# Editing a nanobody against a Bacteroidota acetyltransferase

Target, an acetyltransferase from Bacteroidota: MGINSRSVINQLILVNMHTSIINTGRMFVIREEGLESYLAYRIRGQELDLYSAYVPEVHRGRGYASQLILHGIHFAVLHGFRVKANCPAAEAYIRRNPEWHYTLAVAENA

Starting nanobody, numbered sequentially: QVQLVESGGGLVQPGRSLRLSCAASGYINKPILMAWYRQAPGKQRELVASILGGFSKIYADSVKGRFTISRDNGKNTVYLQMNSLKPEDTAVYYCNVGRNDYWGQGTQVTVSS

The two are predicted to dock like this:
Amino acid sequence: MGINSRSVINQLILVNMHTSIINTGRMFVIREEGLESYLAYRIRGQELDLYSAYVPEVHRGRGYASQLILHGIHFAVLHGFRVKANCPAAEAYIRRNPEWHYTLAVAENA
Amino acid sequence: QVQLVESGGGLVQPGRSLRLSCAASGYINKPILMAWYRQAPGKQRELVASILGGFSKIYADSVKGRFTISRDNGKNTVYLQMNSLKPEDTAVYYCNVGRNDYWGQGTQVTVSS
């Protein structure tokens, strides 16, 4: 399995994302090991404003922020909202993943 | 232009499984929303499951734990694995690409004794 065998295993683990992201009506939440990671949102007309993200330090590096932001984008596209990336994690995610620029309320520059 | 063909519907007994497929043709190599909706007689069309970017999945509460949406990265095909089927799952199931832009013709699922 060459130089990518550990990377492939890590990718398979990451592909088993939390299917139980909880939508409270105000935030998307991952609950794990008694702790919560979240992405807070609000709906303003046709805009989904992603305005605050938090991942506990012990859970950082597990892809939780990226999973939450992608879930927020998914929710927006599914329900016809445009996305506003109003927190550092969401801004960074969209900068790294330009395929989602078409979902933005205002075009984000690369 | 995207064209969608659903398949895999049928008549099954309660508790059985079906797997629906939706083959999409045309320009689809972008990370787009793919979804399954269903419509029972006299009811509005409702979301069943949605997949974005190959990894993000959203399910209706009525199907969580029983249905699984998946996507074949090497082909423009989305699947809906339907386990533990109930009579209330009886409906025409439609594949959707994009928010409202492209719909398939529908495939009938009937769950009856």
């Amino acid at each position: 399995m060459g130089i990518n065998s550990r990377s492939v295993i890590n990718q398979l683990i990451l592909v088993n994302m939390h299917t139980s992201i909880i939508n409270t009506g105000r935030m998307f939440v991952i609950r794990e090991e008694g702790l919560e990671s979240y992405l807070a949102y609000r709906i303003r007309g046709q805009e989904l404003d992603l305005y605050s993200a938090y991942v506990p330090e012990v859970h950082r590096g597990r892809g939780y922020a990226s999973q939450l932001i992608l879930h927020g984008i998914h929710f927006a596209v599914l329900h016809g909202f445009r996305v506003k990336a109003n927190c550092p994690a969401a801004e960074a995610y969209i900068r790294r993943n330009p395929e989602w620029h078409y979902t933005l309320a205002v075009a984000e520059n690369a | 232009q995207v064209q969608l063909v659903e398949s895999g519907g049928g008549l099954v007994q309660p508790g059985r499984s079906l797997r629906l497929s939706c083959a999409a043709s045309g320009y689809i190599n972008k990370p787009i929303l793919m979804a399954w909706y269903r419509q029972a007689p006299g009811k509005q069309r409702e979301l069943v499951a949605s997949i974005l970017g190959g990894f993000s999945k959203i399910y209706a509460d009525s199907v969580k734990g029983r249905f699984t949406i998946s996507r074949d990265n090497g082909k423009n095909t989305v699947y809906l694995q339907m386990n533990s089927l109930k009579p209330e799952d009886t409906a025409v199931y439609y594949c959707n690409v994009g928010r409202n832009d492209y719909w398939g013709q529908g495939t009938q699922v009937t769950v009856s004794s």

All structures and binding effects here were computed and would need confirming by experiment.

## P31I + F55G

The binder's P31, in CDR1, rested against target E99 and W100, while F55, in CDR2, touched target L70. For this mutant, interaction with the target was predicted to be strongly disfavoured relative to the starting reference. No reliable pose emerged. Replacing proline and introducing glycine may have made the loops too flexible.

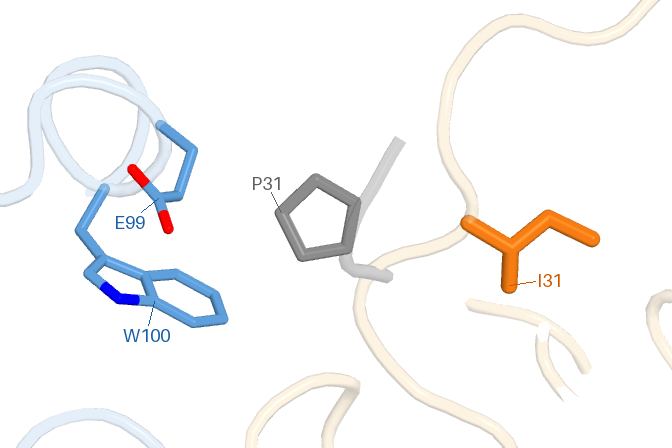
P31I overlaid on the reference pose near target E99 and W100, with the old side chain gray, the new one orange and target residues blue. In every panel, a dashed line is a polar contact in that particular model; some don't hold up in repeat predictions, and the text doesn't count them.

## S50V + F55V + I58V

In CDR2, S50 hydrogen-bonded to target H74 and touched L78, F55 met target L70, and I58 lay against target H71, H74, F75 and L78. With these edits, predicted binding was much worse than the reference's. The mutant could not be placed with confidence. Valine lacks serine's hydroxyl and is smaller than the other two residues, so both hydrogen bonding and packing may have suffered.

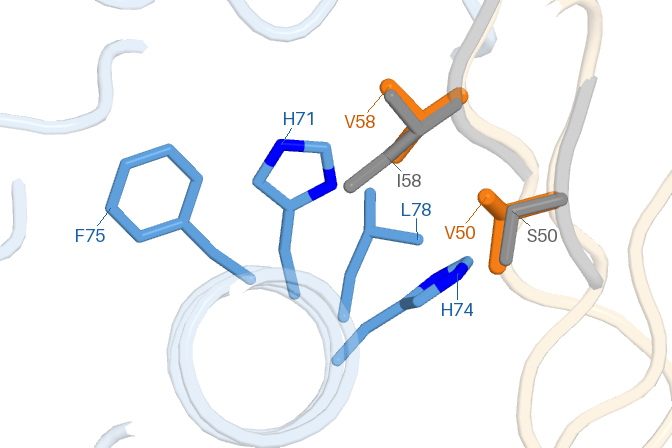
I58V and S50V on the reference pose, with target H71, H74, F75 and L78.

## S50Y + L52T

Binder S50 bonded to target H74, and nearby L52 packed against target H74 and W100. According to the prediction, this mutant bound far worse than the reference. Its contacts remained uncertain. Tyrosine may have crowded a site suited to serine, while threonine offered less nonpolar surface than leucine.

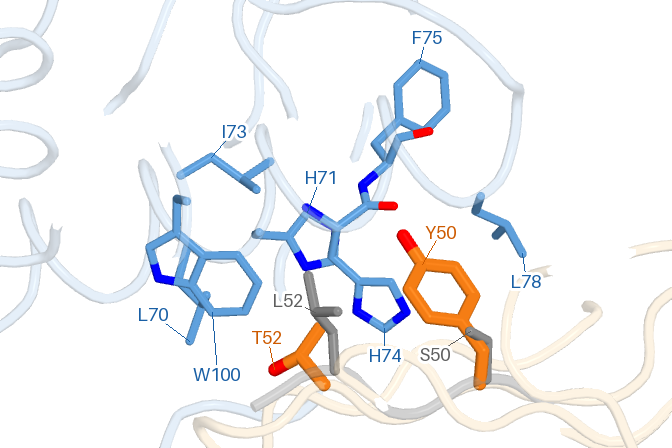
S50Y and L52T on the reference pose, with target residues including H74, L78 and W100.

## P31E + I51L + I58F + R99Y

Binder P31 touched target E99 and W100, I51 grazed target H74, I58 lay along the target's H71–L78 stretch, and R99, in CDR3, met target G80. The mutant was predicted to underperform the reference by a wide margin. It had no dependable pose. Charge repulsion from target E99 or crowding by phenylalanine could have contributed.

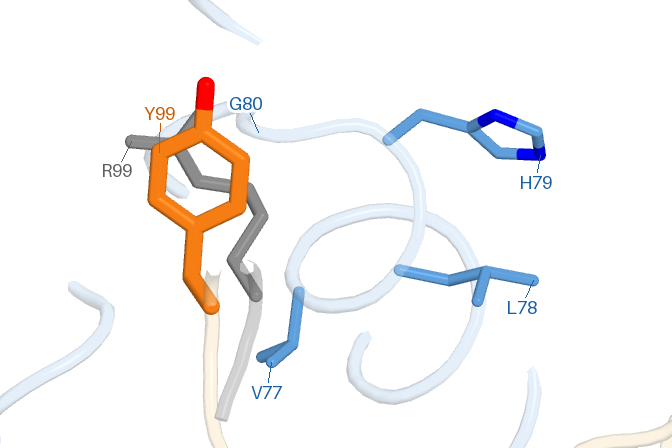
R99Y on the reference pose, with target V77, L78, H79 and G80.

## K57T + G98N

K57, in CDR2, only brushed target H71 and H74, and G98, in CDR3, had no lasting target contact. After these edits, predicted affinity was higher, and the mutant became the reference. Binder T57 still only brushed the same histidines and N98 made no steady contact, so the contacts did not explain the gain. An effect on loop shape was possible.

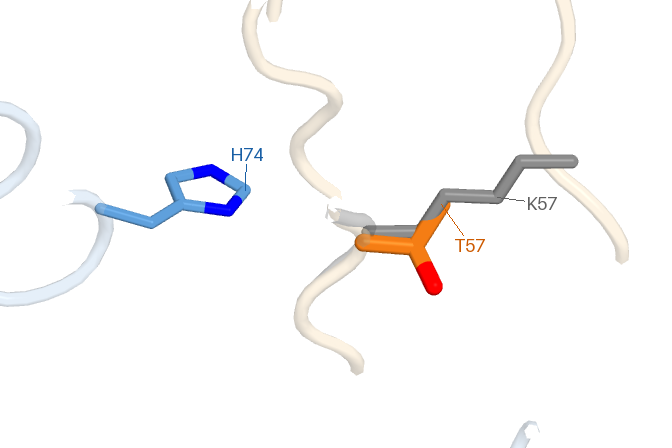
K57T beside target H74.

## I32T + G54V + F55H + N98D

None of these binder residues steadily touched the target in the reference, including F55, which had earlier met target L70. The edits tightened the binder's predicted grip and were carried forward. The replacements also lacked steady contacts, leaving the cause unclear. More polar side chains at binder positions 32 and 55 may have been better suited to solvent.

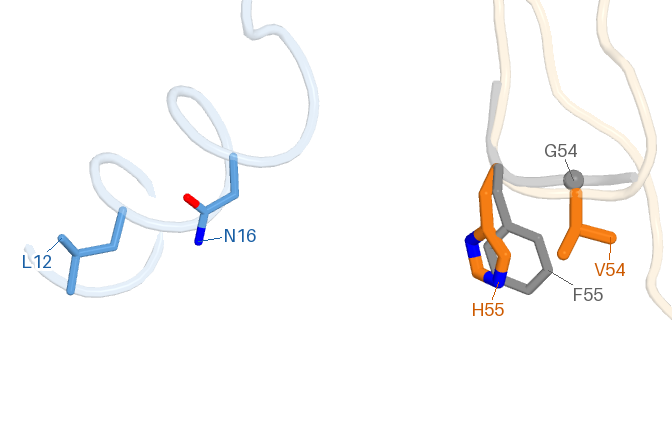
F55H and G54V, with target L12 and N16.

## P31I + L52T + S56Y

Binder P31 and L52 both touched target W100. S56, in CDR2, packed against target L70 and H74 and hydrogen-bonded to H74 through both backbone and side chain. For this mutant, the modelled interaction was strongly disfavoured against the reference. No trustworthy pose was found. Tyrosine probably could not put its hydroxyl where serine had, though the other edits may also have hurt.

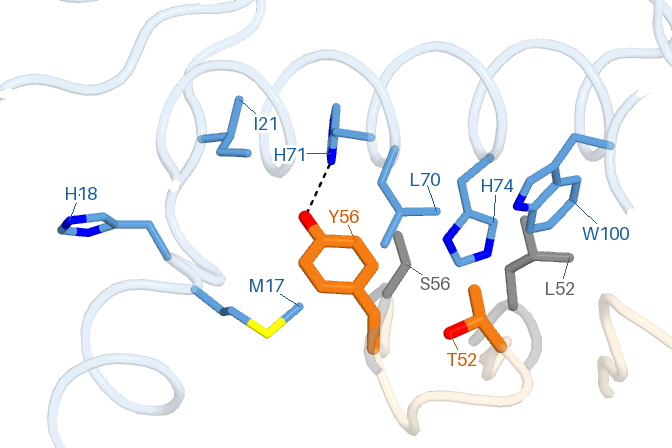
S56Y and L52T, with target residues including L70, H71, H74 and W100.

## L52N + I58S

Binder L52 and I58 both packed against target H74, with L52 also reaching target W100 and I58 reaching target H71, F75 and L78. With these edits, computed binding was far worse than the reference's. The mutant's placement was unresolved. Small polar side chains likely removed the hydrophobic cover over this target helix.

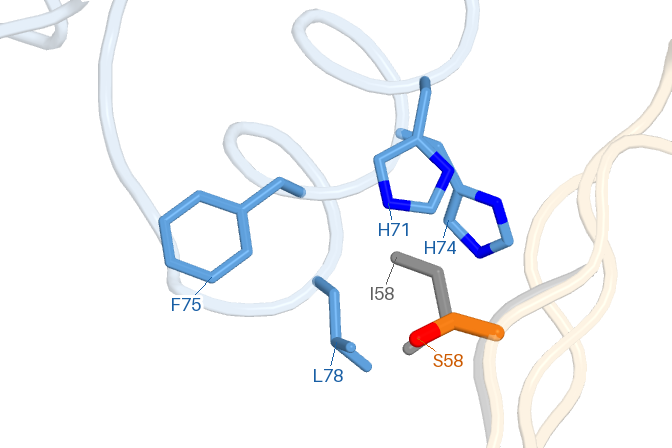
I58S on the reference pose, with target H71, H74, F75 and L78.

## P31A + L52F + I58Q

Binder P31 met target E99 and W100, L52 spanned target H74 and W100, and I58 covered target H71, H74, F75 and L78. The prediction had this mutant binding much worse than the reference.

Binder A31 had no steady contact, while F52 added target L70, I73 and V77. Q58 gained a hydrogen bond to the backbone of target H71 but lost L78. The added contacts may not have repaid the lost packing and the cost of burying a polar amide.

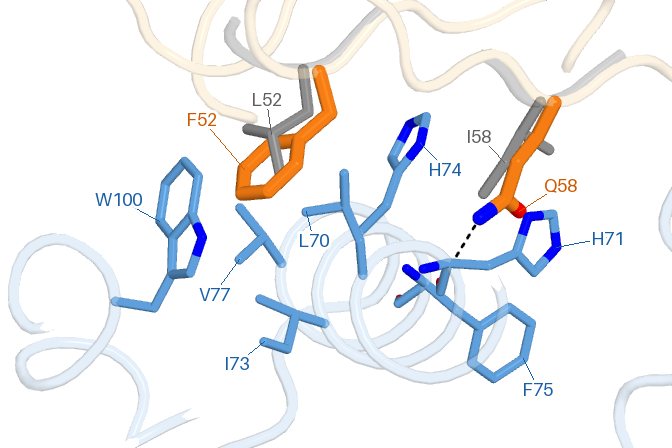
L52F and I58Q, with target L70, H71, I73, H74, F75, V77 and W100.

## P31V + L33H + S56R + R99Y

In CDR1, P31 touched target E99 and W100, and L33 packed against target V77 and L78. Binder S56 bonded to target H74, and R99 by now bonded to the backbone of target L78. The mutant fell far short of the reference in predicted binding. No clear pose resulted. Both side-chain hydrogen bonds were probably at risk, and histidine may have suited the nonpolar patch less than leucine.

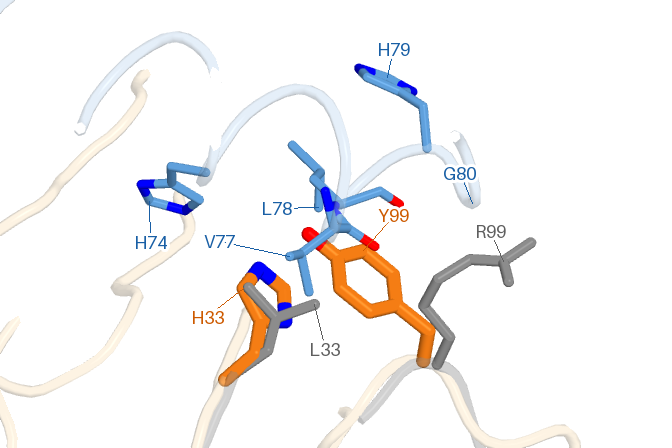
R99Y and L33H on the reference pose, with target H74, V77, L78, H79 and G80.

## P31I + H55G + N100K

Binder P31 still lay against target E99 and W100, whereas binder H55 and N100 had no steady contacts. After these edits, computed affinity was higher, making this mutant the reference.

None of the new residues held a contact, but binder V54 now packed against target L70, suggesting that the loops had resettled. Binder I31 and G55 had fared badly together in the first mutant, so their effect apparently depended on the surrounding sequence.

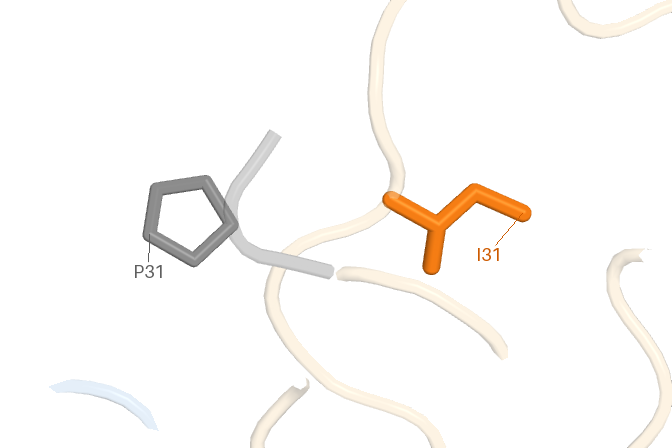
P31I with the previous binder laid onto the new pose, and no target residue near enough to draw.

## T32N + S56Q

In this reference, binder T32 touched target W100, and S56 retained its hydrogen bonds to target H74. The edits greatly loosened the binder's predicted grip.

Yet binder N32 kept target W100 and bonded to Y102, Q56 kept the bonds to target H74 and added one to H71, and L52 gained target L70. These contacts did not explain the loss. Stripping water from the amides may have cost more than the new bonds returned.

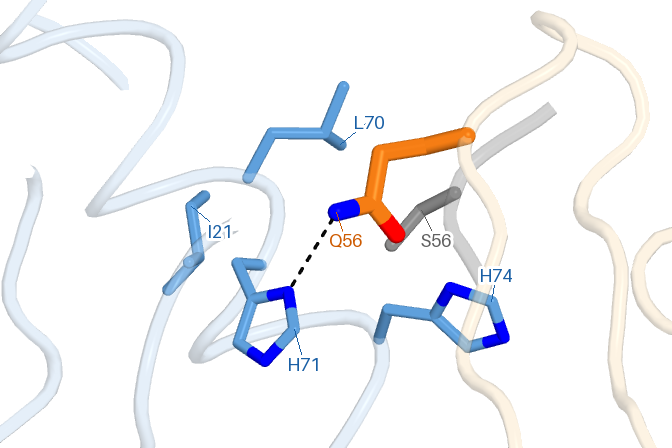
S56Q with target I21, L70, H71 and H74.

## I51A + S56K + T57L

Binder I51 and T57 only skimmed the target around H74, to which S56 was hydrogen-bonded. Interaction with the target was predicted to be heavily disfavoured in this mutant compared with the reference. Its pose was unreliable. Like the other larger residues tried at binder position 56, lysine may have fitted poorly, although none was tested alone.

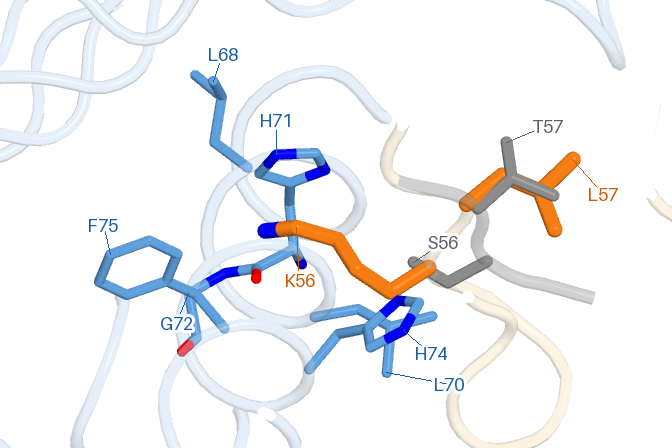
S56K and T57L on the reference pose, with target residues including L70, H71, H74 and F75.

## N29S + T32A + V54S + D101E

Binder T32 touched target W100 and V54 touched target L70, while binder N29 and D101 had no steady partners. With these edits, modelled binding was much worse than the reference's. Binder A32 lost its contact, S54 only grazed target L70, and S29 and E101 stayed unengaged. Thinner packing at positions 32 and 54 was a plausible cause.

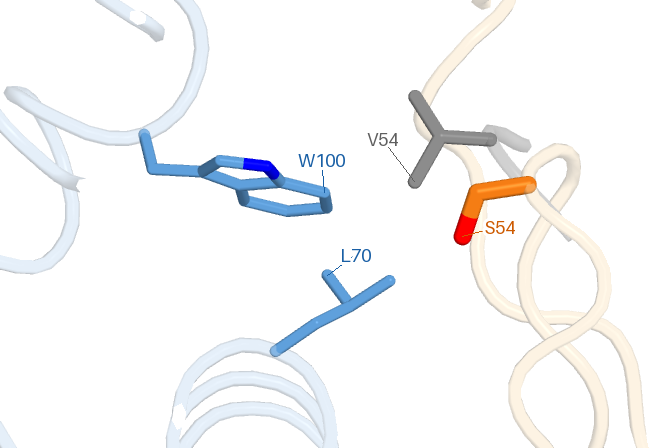
V54S with target L70 and W100.

## L33Y + S50M + V54D + R99Y

Binder L33, S50 and R99 all contacted target L78, S50 also bonded to target H74, and V54 met target L70. According to the prediction, the mutant bound far more weakly than the reference. It yielded no convincing pose. Bulkier residues may have crowded target L78, while aspartate would have brought a charge to a nonpolar contact.

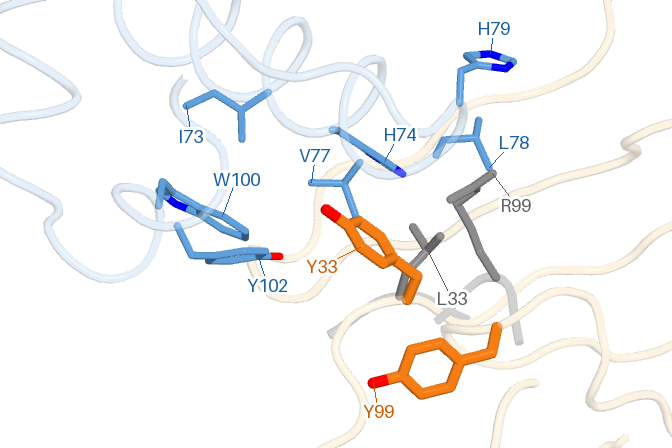
R99Y and L33Y on the reference pose, with target residues including V77, L78, H79 and W100.

## V54S + T57A + D98G

Binder V54 packed against target L70, T57 lightly touched target H71 and H74, and D98 had no steady contact. The mutant was predicted to trail the reference badly. Its new contacts could not be established. Serine may again have weakened packing on target L70, and glycine may have made CDR3 more mobile.

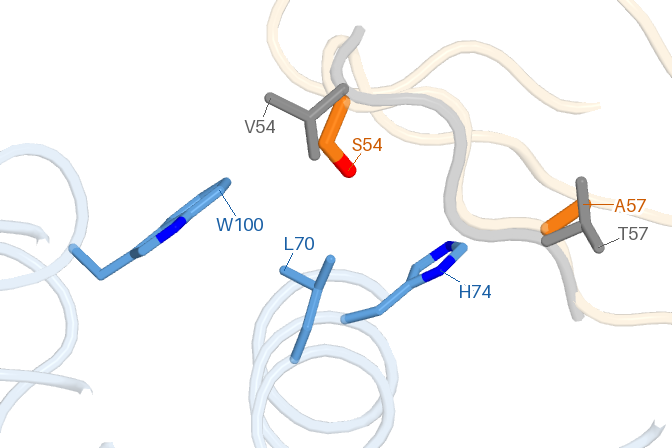
V54S and T57A on the reference pose, with target L70, H74 and W100.

## The final design and what the target wanted

The best design carried P31I + I32T + G54V + F55G + K57T + G98D + N100K. It had a confidently modelled interface and was predicted to bind far better than the start.

Final sequence: QVQLVESGGGLVQPGRSLRLSCAASGYINKITLMAWYRQAPGKQRELVASILGVGSTIYADSVKGRFTISRDNGKNTVYLQMNSLKPEDTAVYYCNVDRKDYWGQGTQVTVSS

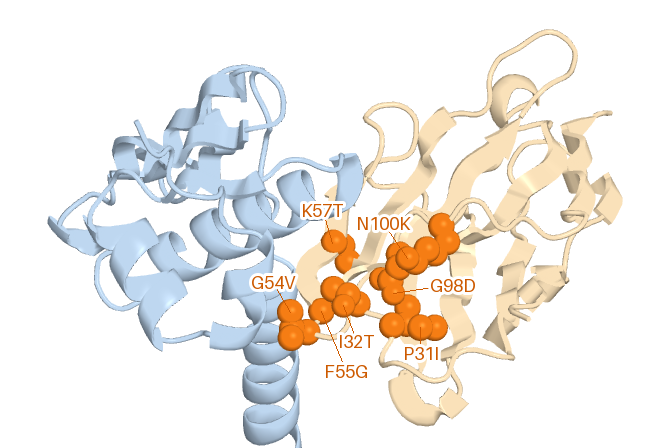
The final complex, with the target pale blue, the binder pale orange and side chains that differ from the start as orange spheres.

The predictions favoured preserving the core against the target's L70–H79 helical face. That meant aliphatic binder residues at L33, L47, L52 and I58, small hydrogen-bonding serines at 50 and 56 facing target H74, and binder R99 reaching the backbone of target L78. At the edges, they favoured modest packing by binder T32 on target W100 and binder V54 on target L70.

Predicted gains came from editing around that core. Every mutant that changed binder position 33, 50, 52, 56, 58 or 99 fared far worse, although the edits always came in groups, so individual blame remained uncertain. The predictions argued against enlarging the serines, making the aliphatic core polar or aromatic, and treating extra contacts as proof of tighter binding.